The target is thioredoxin from Lentisphaerae bacterium ADurb.Bin242.

Target sequence: MSLQNKITVIKFTRKNCGPCRTLEWILEGIENSLPGVEFIHFDAEENPEKTEKYEVRSVPLILIESNGEVLRHLSGIISREKLLRTIGEVISESGT

Starting nanobody, numbered sequentially along the chain: DVQLVESGGGLVQAGGSLGLSCAASGTDVSNYVLGWYRQAPGKQREMVATSYEADFTKYADSAKGRFTISRDNAKNTVYLQMNSLKPEDTAVYYCNYIKRDGDTYGDEYWGQGTQVTVSS

In silico complex, binder last:
């Protein structure tokens, strides 16, 4: 029996954040390349409970979860290629 | 500390071309995401072009095919070449530098703006 792992990519940003704006542009439409991956976005200032839960100290921040467990955190501006590669690593680690 | 100096604005006829430049001091532009924004009277500031890496650029739909962002790391300068200008391109143009490693505060810089006016 195989379990289908649920991969969730969580992005934290805030208002008036140049690096956040840049990351949004780099990643525009990325969910279309990954239909089996859930993408969630929180404004860190509007979601203090989530910000505390995930111990967010700076934005932008990307967390990659498998079945609710955070396996990767990527801070700052990252390339589309790096995000896709990291998600692939998480999928591989979770599927095996 | 970091200072941005814009130049190249002016008055130009519709269909004409204009080149903007923005030189930085106090830092190395290779550490930045470089961009150009504009703001027309009564409108919000909007992105025109941004360059994350040499082979990754993004243009507003209104600028595609007409405008080209480029950088010269040796001169610490970002450029915007604007061709086939239209009256709708009339605005104050701002350069924008965003530190790649910045995460929260004080890592985004703006120039003072340069006026571009396109007459019909």
């Amino acid at each position: 029996m195989s379990l289908q792992n649920k991969i969730t990519v969580i992005k934290f940003t805030r208002k008036n954040c140049g690096p956040c704006r840049t990351l949004e542009w780099i990643l525009e439409g990325i969910e279309n390349s990954l239909p089996g991956v859930e993408f969630i976005h929180f404004d860190a200032e509007e979601n203090p409970e989530k910000t505390e839960k995930y111990e967010v100290r700076s934005v932008p921040l990307i967390l990659i979860e498998s079945n609710g467990e955070v396996l990767r955190h990527l801070s700052g501006i990252i390339s589309r290629e790096k995000l896709l590669r990291t998600i692939g690593e998480v999928i591989s680690e979770s599927g095996t | 500390d970091v200072q941005l100096v814009e130049s190249g604005g002016g008055l130009v006829q519709a269909g004409g071309s204009l080149g903007l430049s923005c030189a930085a001091s106090g830092t190395d532009v290779s550490n930045y995401v470089l961009g150009w924004y504009r703001q027309a009277p009564g409108k919000q500031r909007e992105m025109v072009a941004t360059s994350y890496e040499a082979d990754f650029t993004k243009y507003a739909d209104s600028a595609k095919g007409r405008f080209t962002i480029s950088r010269d790391n040796a001169k610490n300068t970002v450029y915007l070449q604007m061709n086939s200008l239209k009256p709708e391109d009339t605005a104050v143009y701002y350069c924008n530098y965003i530190k790649r490693d910045g995460d929260t505060y004080g890592d985004e810089y703006w120039g003072q703006g340069t006026q571009v006016t396109v007459s019909s």

All structures and binding effects here are computed predictions, plausible but unmeasured.

Q: What does T50N+N96G+R100Y+Y105G do to the starting design?

A: It is predicted to be deleterious. Binder T50 in CDR2 rests against target W25, and Y105 in CDR3 against target R14, while N96 and R100 only graze the target. Glycines remove side chains and may loosen CDR3, but the variant cannot be placed reliably, so the cause is uncertain. The start remains the running best.

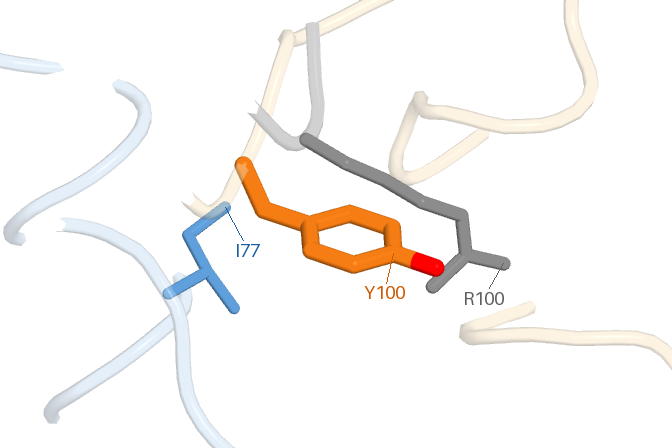
R100Y near target I77, overlaid on the earlier pose, with the old side chain gray, the new one orange and target residues blue. In every panel, a dashed line is a polar contact in that particular model; only those that persist from model to model count as bonds in the text.

Q: How does I98T+R100F+D101T fare?

A: It is expected to hurt badly. In CDR3, I98 covers target G18 and P19, R100 brushes target I77, and D101 has no stable partner. Threonine offers less nonpolar surface than isoleucine, but without a dependable pose no single mutation can be blamed.

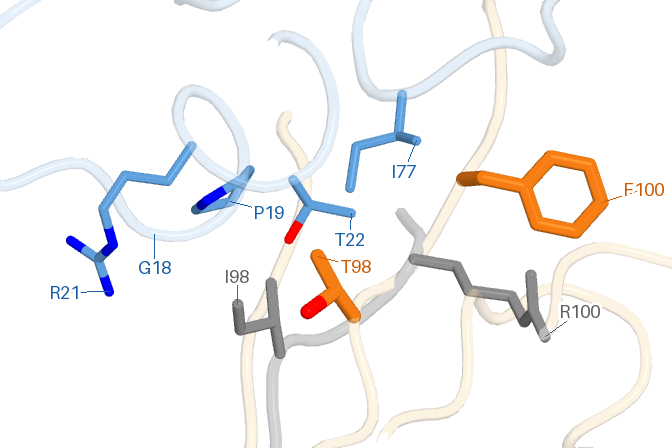
I98T and R100F with target G18, P19, R21, T22 and I77.

Q: What about R100W+G102V+T104L?

A: The prediction is strongly deleterious. Binder G102 lies close to target P19 and G76, and T104 forms a backbone hydrogen bond with target R14. Bulky hydrophobic replacements might crowd this part of CDR3, though the new pose is too uncertain to tell.

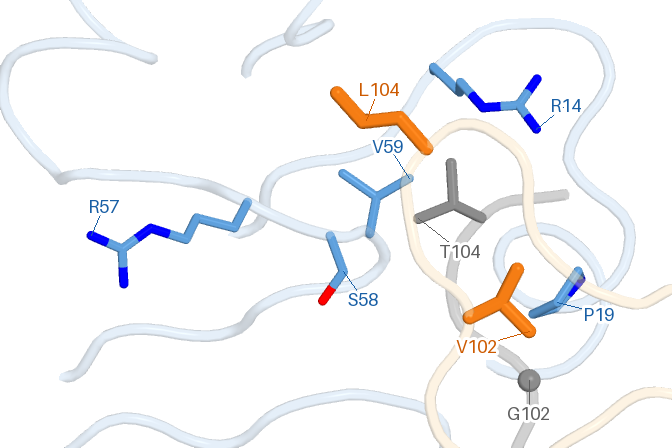
T104L and G102V with target R14, P19, S58 and V59.

Q: What follows from Y52L+I98T+D101T+Y105F?

A: This variant is predicted to be beneficial and becomes the running best. The pose shifts. Y52 in CDR2 touched target I26, I77 and S79, whereas leucine meets I77, I78 and S79, a largely nonpolar patch that plausibly suits it. T98 keeps target G18 and P19, T101 skims the surface around target V59 and G76, and F105 leaves target R14.

Elsewhere, binder V33 moves from target T22 to I77, F56 reaches target S79, and K58 hydrogen-bonds to the backbone of target W25. The credit belongs to the set.

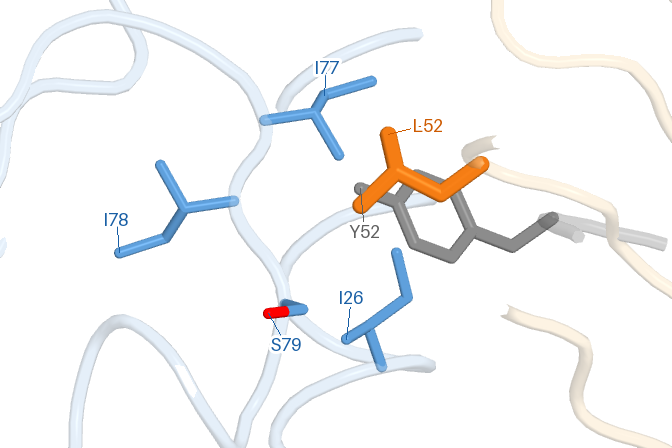
Y52L with target I26, I77, I78 and S79.

Q: What happens with the reversal T101D?

A: It is predicted to be neutral, and T101 stays. Aspartate grazes only target G76. Binder G102 loses its backbone bond with target V59 and L52 loses target I77, but T50 gains a hydrogen bond to target W25 and T98 reaches I77. These exchanges may cancel, and threonine here seems unnecessary for the preceding gain.

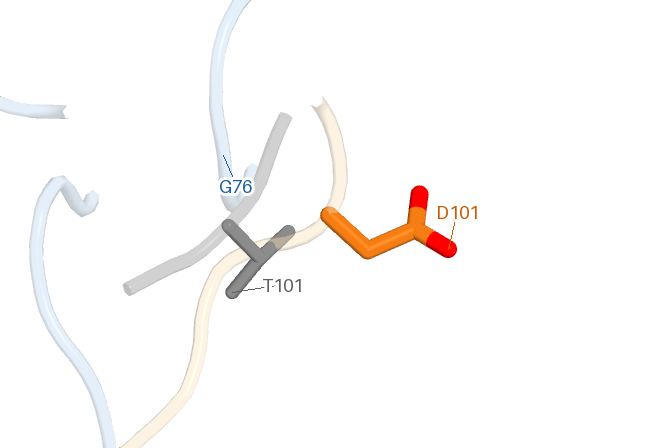
T101D near target G76, with the old binder overlaid on the new pose.

Q: What is the effect of G102S?

A: It is expected to help, and it joins the running best. Serine preserves this CDR3 position's backbone hydrogen bond with target V59, adds a hydrogen bond to target R14, and nestles against target C17 and P19. As a lone mutation it earns the credit, probably because a small hydroxyl side chain fills the space while finding a polar partner.

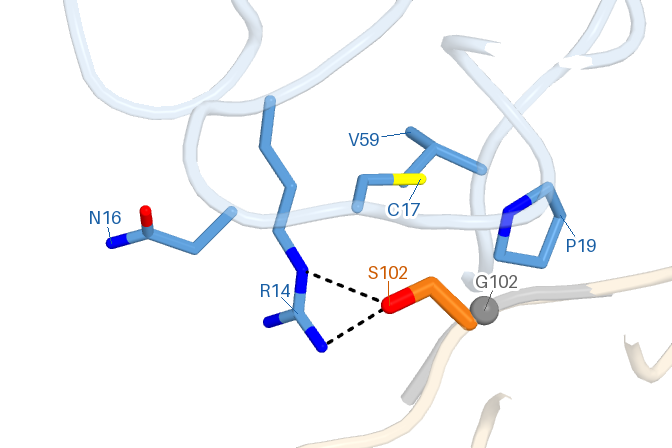
G102S with target R14, N16, C17, P19 and V59.

Q: How does F56D+T98Q+S102F+E108T compare?

A: A large deleterious effect is predicted, with no trustworthy pose. The variant removes binder F56's ring from target I26, S79 and E81, lengthens residue 98 beside target P19, replaces S102's hydroxyl with a ring, and gives up E108's salt bridge with target R21. Any of these could contribute.

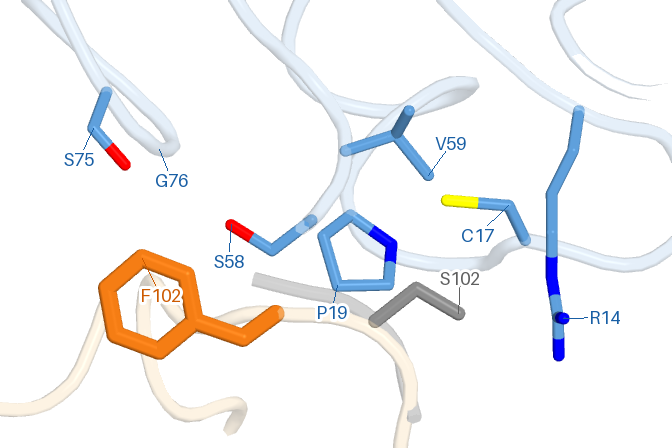
S102F with target R14, C17, P19 and V59.

Q: What does F56L do alone?

A: It is predicted to be neutral, so F56 is kept. The CDR2 phenylalanine lies against target I26, S79 and E81, while leucine merely brushes S79. Those ring contacts apparently contribute little.

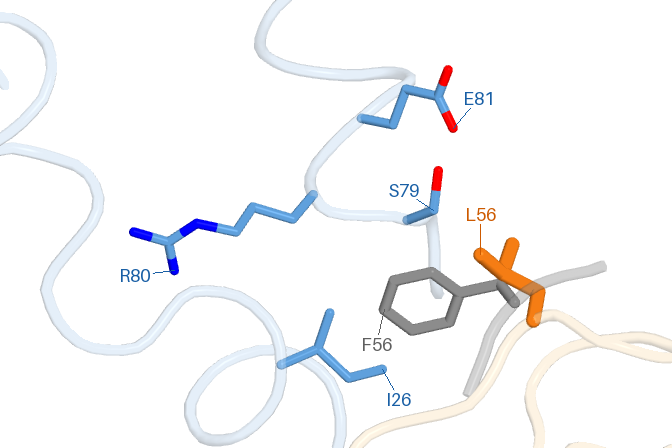
F56L with target I26, S79, R80 and E81.

Q: And F56W?

A: No appreciable change is expected, and F56 again stays. Tryptophan keeps the ring's contacts and adds a hydrogen bond to target E81, but binder M47 loses target R21 and binder K58 loses target I26. Position 56 seems to tolerate hydrophobic residues of different sizes.

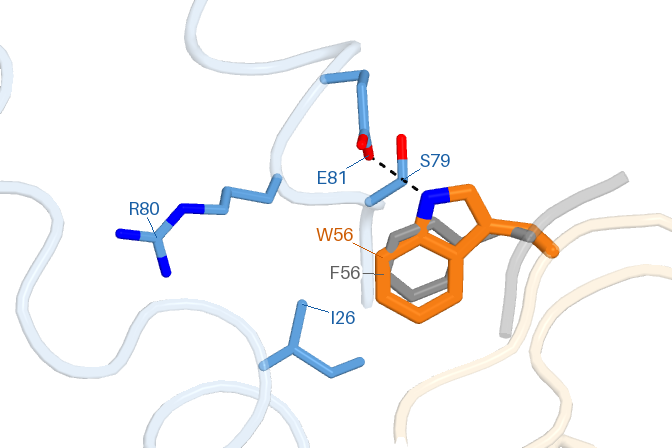
F56W with target I26, S79, R80 and E81.

Q: What comes of L52P+D103Q+D107N?

A: The combination is expected to hurt severely. Proline keeps target I77 but loses I78 and S79, and binder K58 loses its bond to the target W25 backbone. Q103 trades a backbone hydrogen bond with target R14 for contact with target S58. N107 retains target G18 and P19 and adds a bond to the target N16 backbone. Proline may distort CDR2, and removing the aspartates may weaken attraction to an arginine-bearing surface, but these effects are not separated.

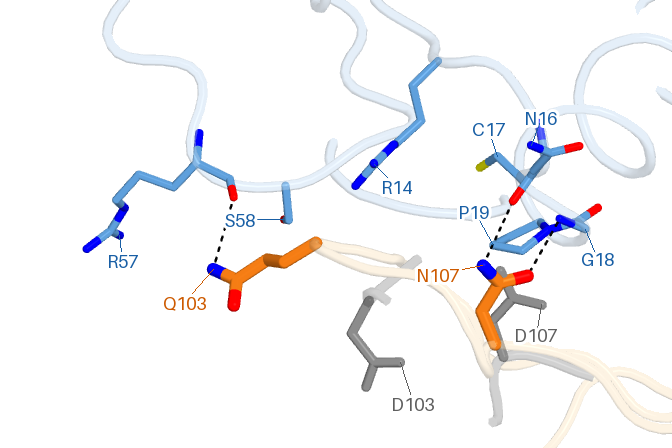
D107N and D103Q with target R14, N16, G18, P19 and S58.

Q: How does F56M+T98A+R100E+S102W fare?

A: It is predicted to be strongly deleterious. In the running best, binder R100 hydrogen-bonds to the target I77 backbone, T98 touches target G18 and P19, and S102 sits by target R14 and C17. Tryptophan may be too large for serine's niche, but with the pose unresolved, that remains a guess.

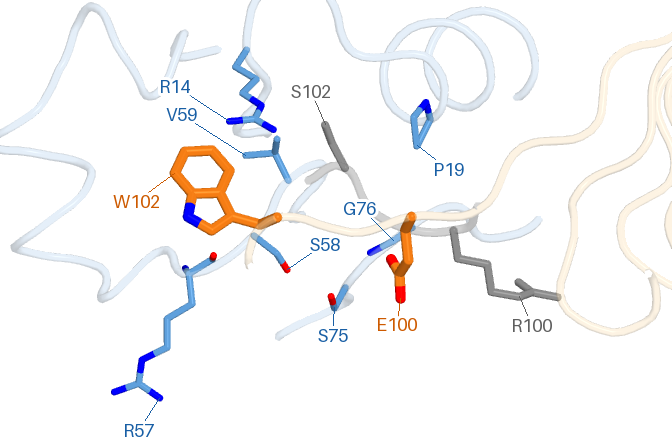
S102W and R100E near target R14, P19, V59 and G76, overlaid on the earlier pose.

Q: What about Y59L+S102A+D107E?

A: The predicted effect is deleterious. Binder residue 59 only grazes target W25 either way. A102 keeps target P19 and the V59 backbone bond, but loses target C17 and the hydrogen bond to R14. E107 exchanges a bond to the target G18 backbone for a salt bridge with R14. The result fits a useful role for serine's hydroxyl without isolating it.

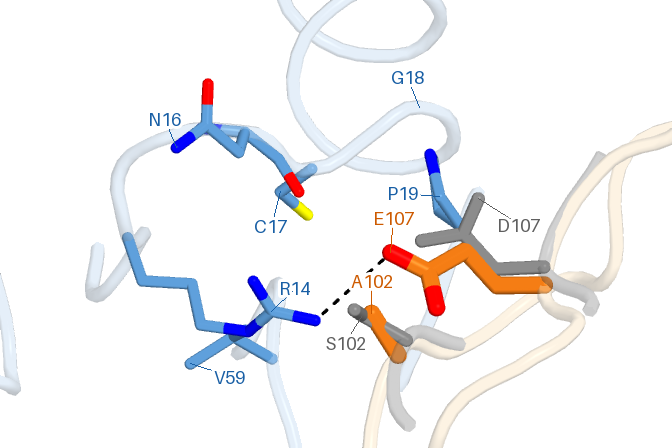
S102A and D107E with target R14, C17, G18, P19 and V59.

Q: What follows from L52A+T98K+K99Y?

A: These mutations are expected to hurt badly, and the model cannot settle on a pose. Alanine probably covers less of target I77, I78 and S79 than leucine does. K98 puts a long, charged side chain where threonine met target G18 and P19, while K99 had only faint contacts to lose.

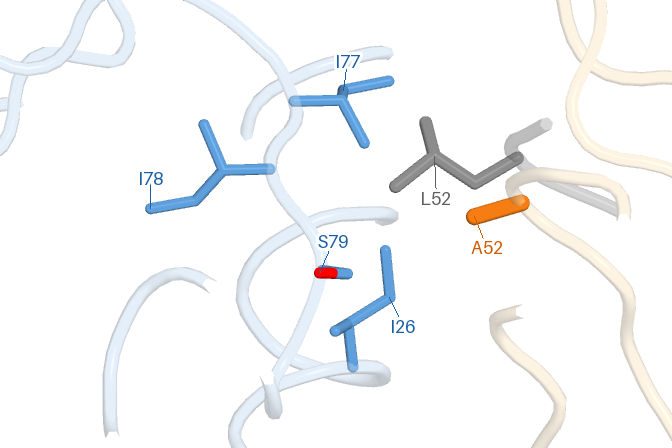
L52A with target I26, I77, I78 and S79.

Q: What is the effect of E108Y?

A: It is predicted to be strongly deleterious by itself. E108 in CDR3 forms a salt bridge with target R21, which uncharged tyrosine cannot reproduce, and the pose becomes unreliable. The charge pair is probably an anchor, although the ring's bulk could also interfere.

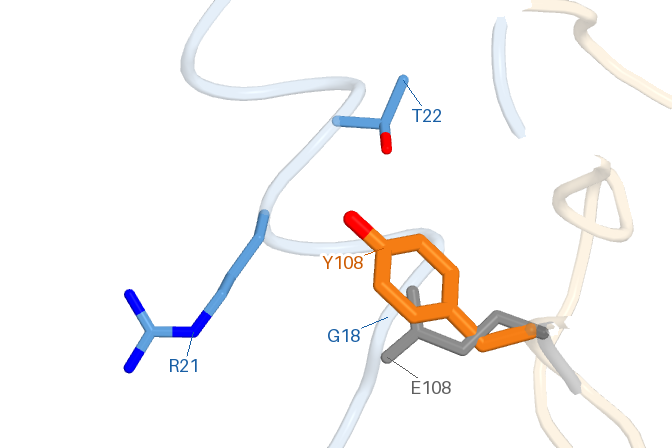
E108Y with target G18, R21 and T22.

Q: What does N96E do?

A: It is expected to hurt. At the base of CDR3, asparagine only skims target R21, whereas glutamate forms a salt bridge with it. However, binder M47 loses R21 and binder T98 loses target G18 and P19. With E108 already serving that arginine, another acid may disturb more than it adds.

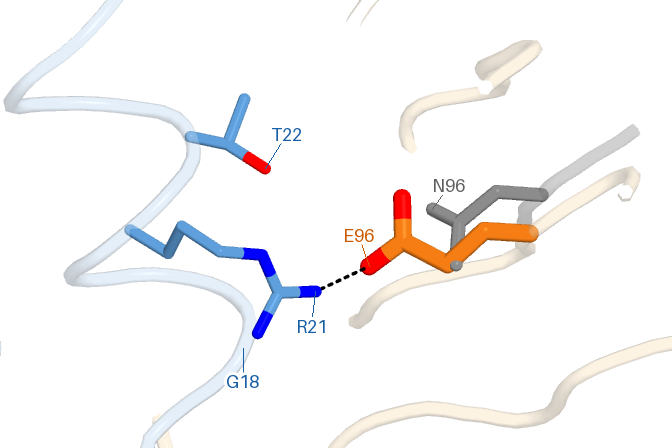
N96E with target G18, R21 and T22.

Q: How does F56I+R100D+T101G+D103S compare?

A: It is predicted to be deleterious. D100 still hydrogen-bonds to the target I77 backbone, but no longer through its own backbone. S103 loses the bond to target R14, and I56 and G101 make only glancing contacts. Binder L52 also slips off target I77 and I78. New contacts, including a salt bridge from binder K58 to target E28, apparently do not compensate.

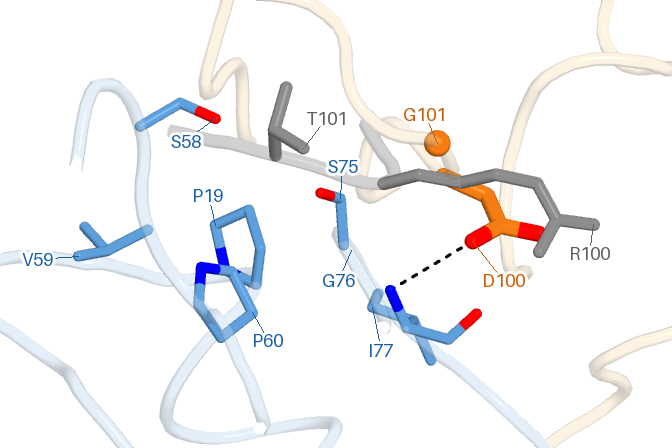
R100D and T101G with target P19, V59, G76 and I77.

Q: What happens with F56I+T98Y+D103Q?

A: The prediction is strongly deleterious. Tyrosine may crowd target G18 and P19, where binder T98 fits, while the other mutations alter residues that meet target I26 and R14. No reliable pose is available to distinguish these possibilities.

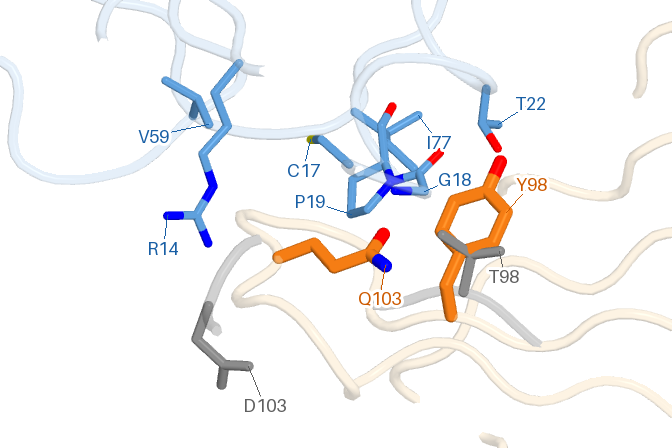
T98Y and D103Q near target R14, G18, P19 and V59, overlaid on the earlier pose.

Q: What comes of N96V+R100F+G106D?

A: This variant is expected to help and becomes the running best. F100 keeps the backbone-to-backbone bond with target I77 and adds nonpolar contact with that residue. Neither V96 nor D106 touches the target steadily. Binder T104 gains a backbone hydrogen bond with target R14, while T98 loses target G18. The ring is a plausible contributor, but it is not tested alone, and it also appears in the unfavorable I98T+R100F+D101T variant, so context may matter.

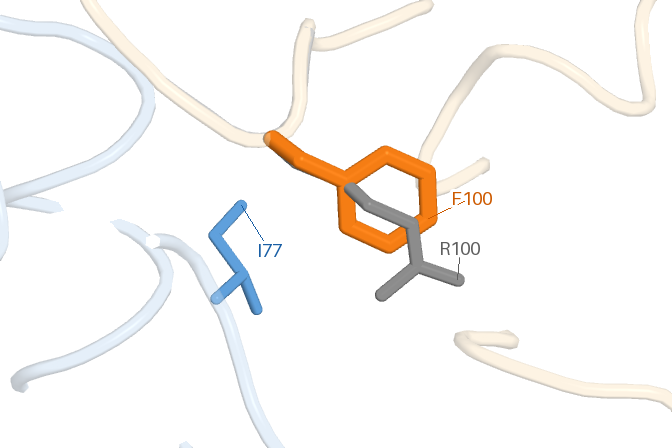
R100F with target I77.

The overall best carries Y52L+N96V+I98T+R100F+D101T+G102S+Y105F+G106D and is predicted to be a large improvement on the start, with a confidently modelled interface.

Final sequence: DVQLVESGGGLVQAGGSLGLSCAASGTDVSNYVLGWYRQAPGKQREMVATSLEADFTKYADSAKGRFTISRDNAKNTVYLQMNSLKPEDTAVYYCVYTKFTSDTFDDEYWGQGTQVTVSS

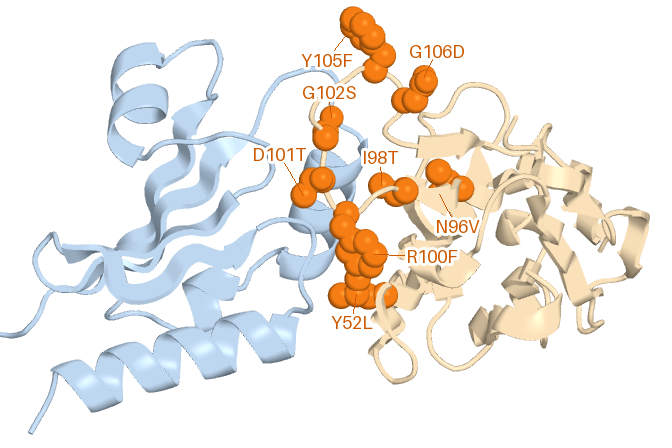
The final complex, with the target pale blue, the binder pale orange and side chains that differ from the start as orange spheres.

The predictions favor a binder with a small hydroxyl residue at 102, bonding to target R14 and V59 beside C17 and P19, and an acid at 108 paired with target R21. Single mutations support both. Evidence from combinations favors hydrophobic cover for target I77, with leucine at 52 and phenylalanine at 100 alongside V33, and a compact residue at 98 against target P19. Binder M47, T50 and K58 surround target W25, Y37 bonds to target R21, and D107 to the target G18 backbone. Position 56 accepts leucine, phenylalanine or tryptophan.

The predictions disfavor tyrosine at 108 and glutamate at 96. Less certainly, they argue against bulky residues at 102, long or aromatic ones at 98, and proline or alanine at 52. An added hydrogen bond or salt bridge offers no assured gain when neighboring contacts are lost.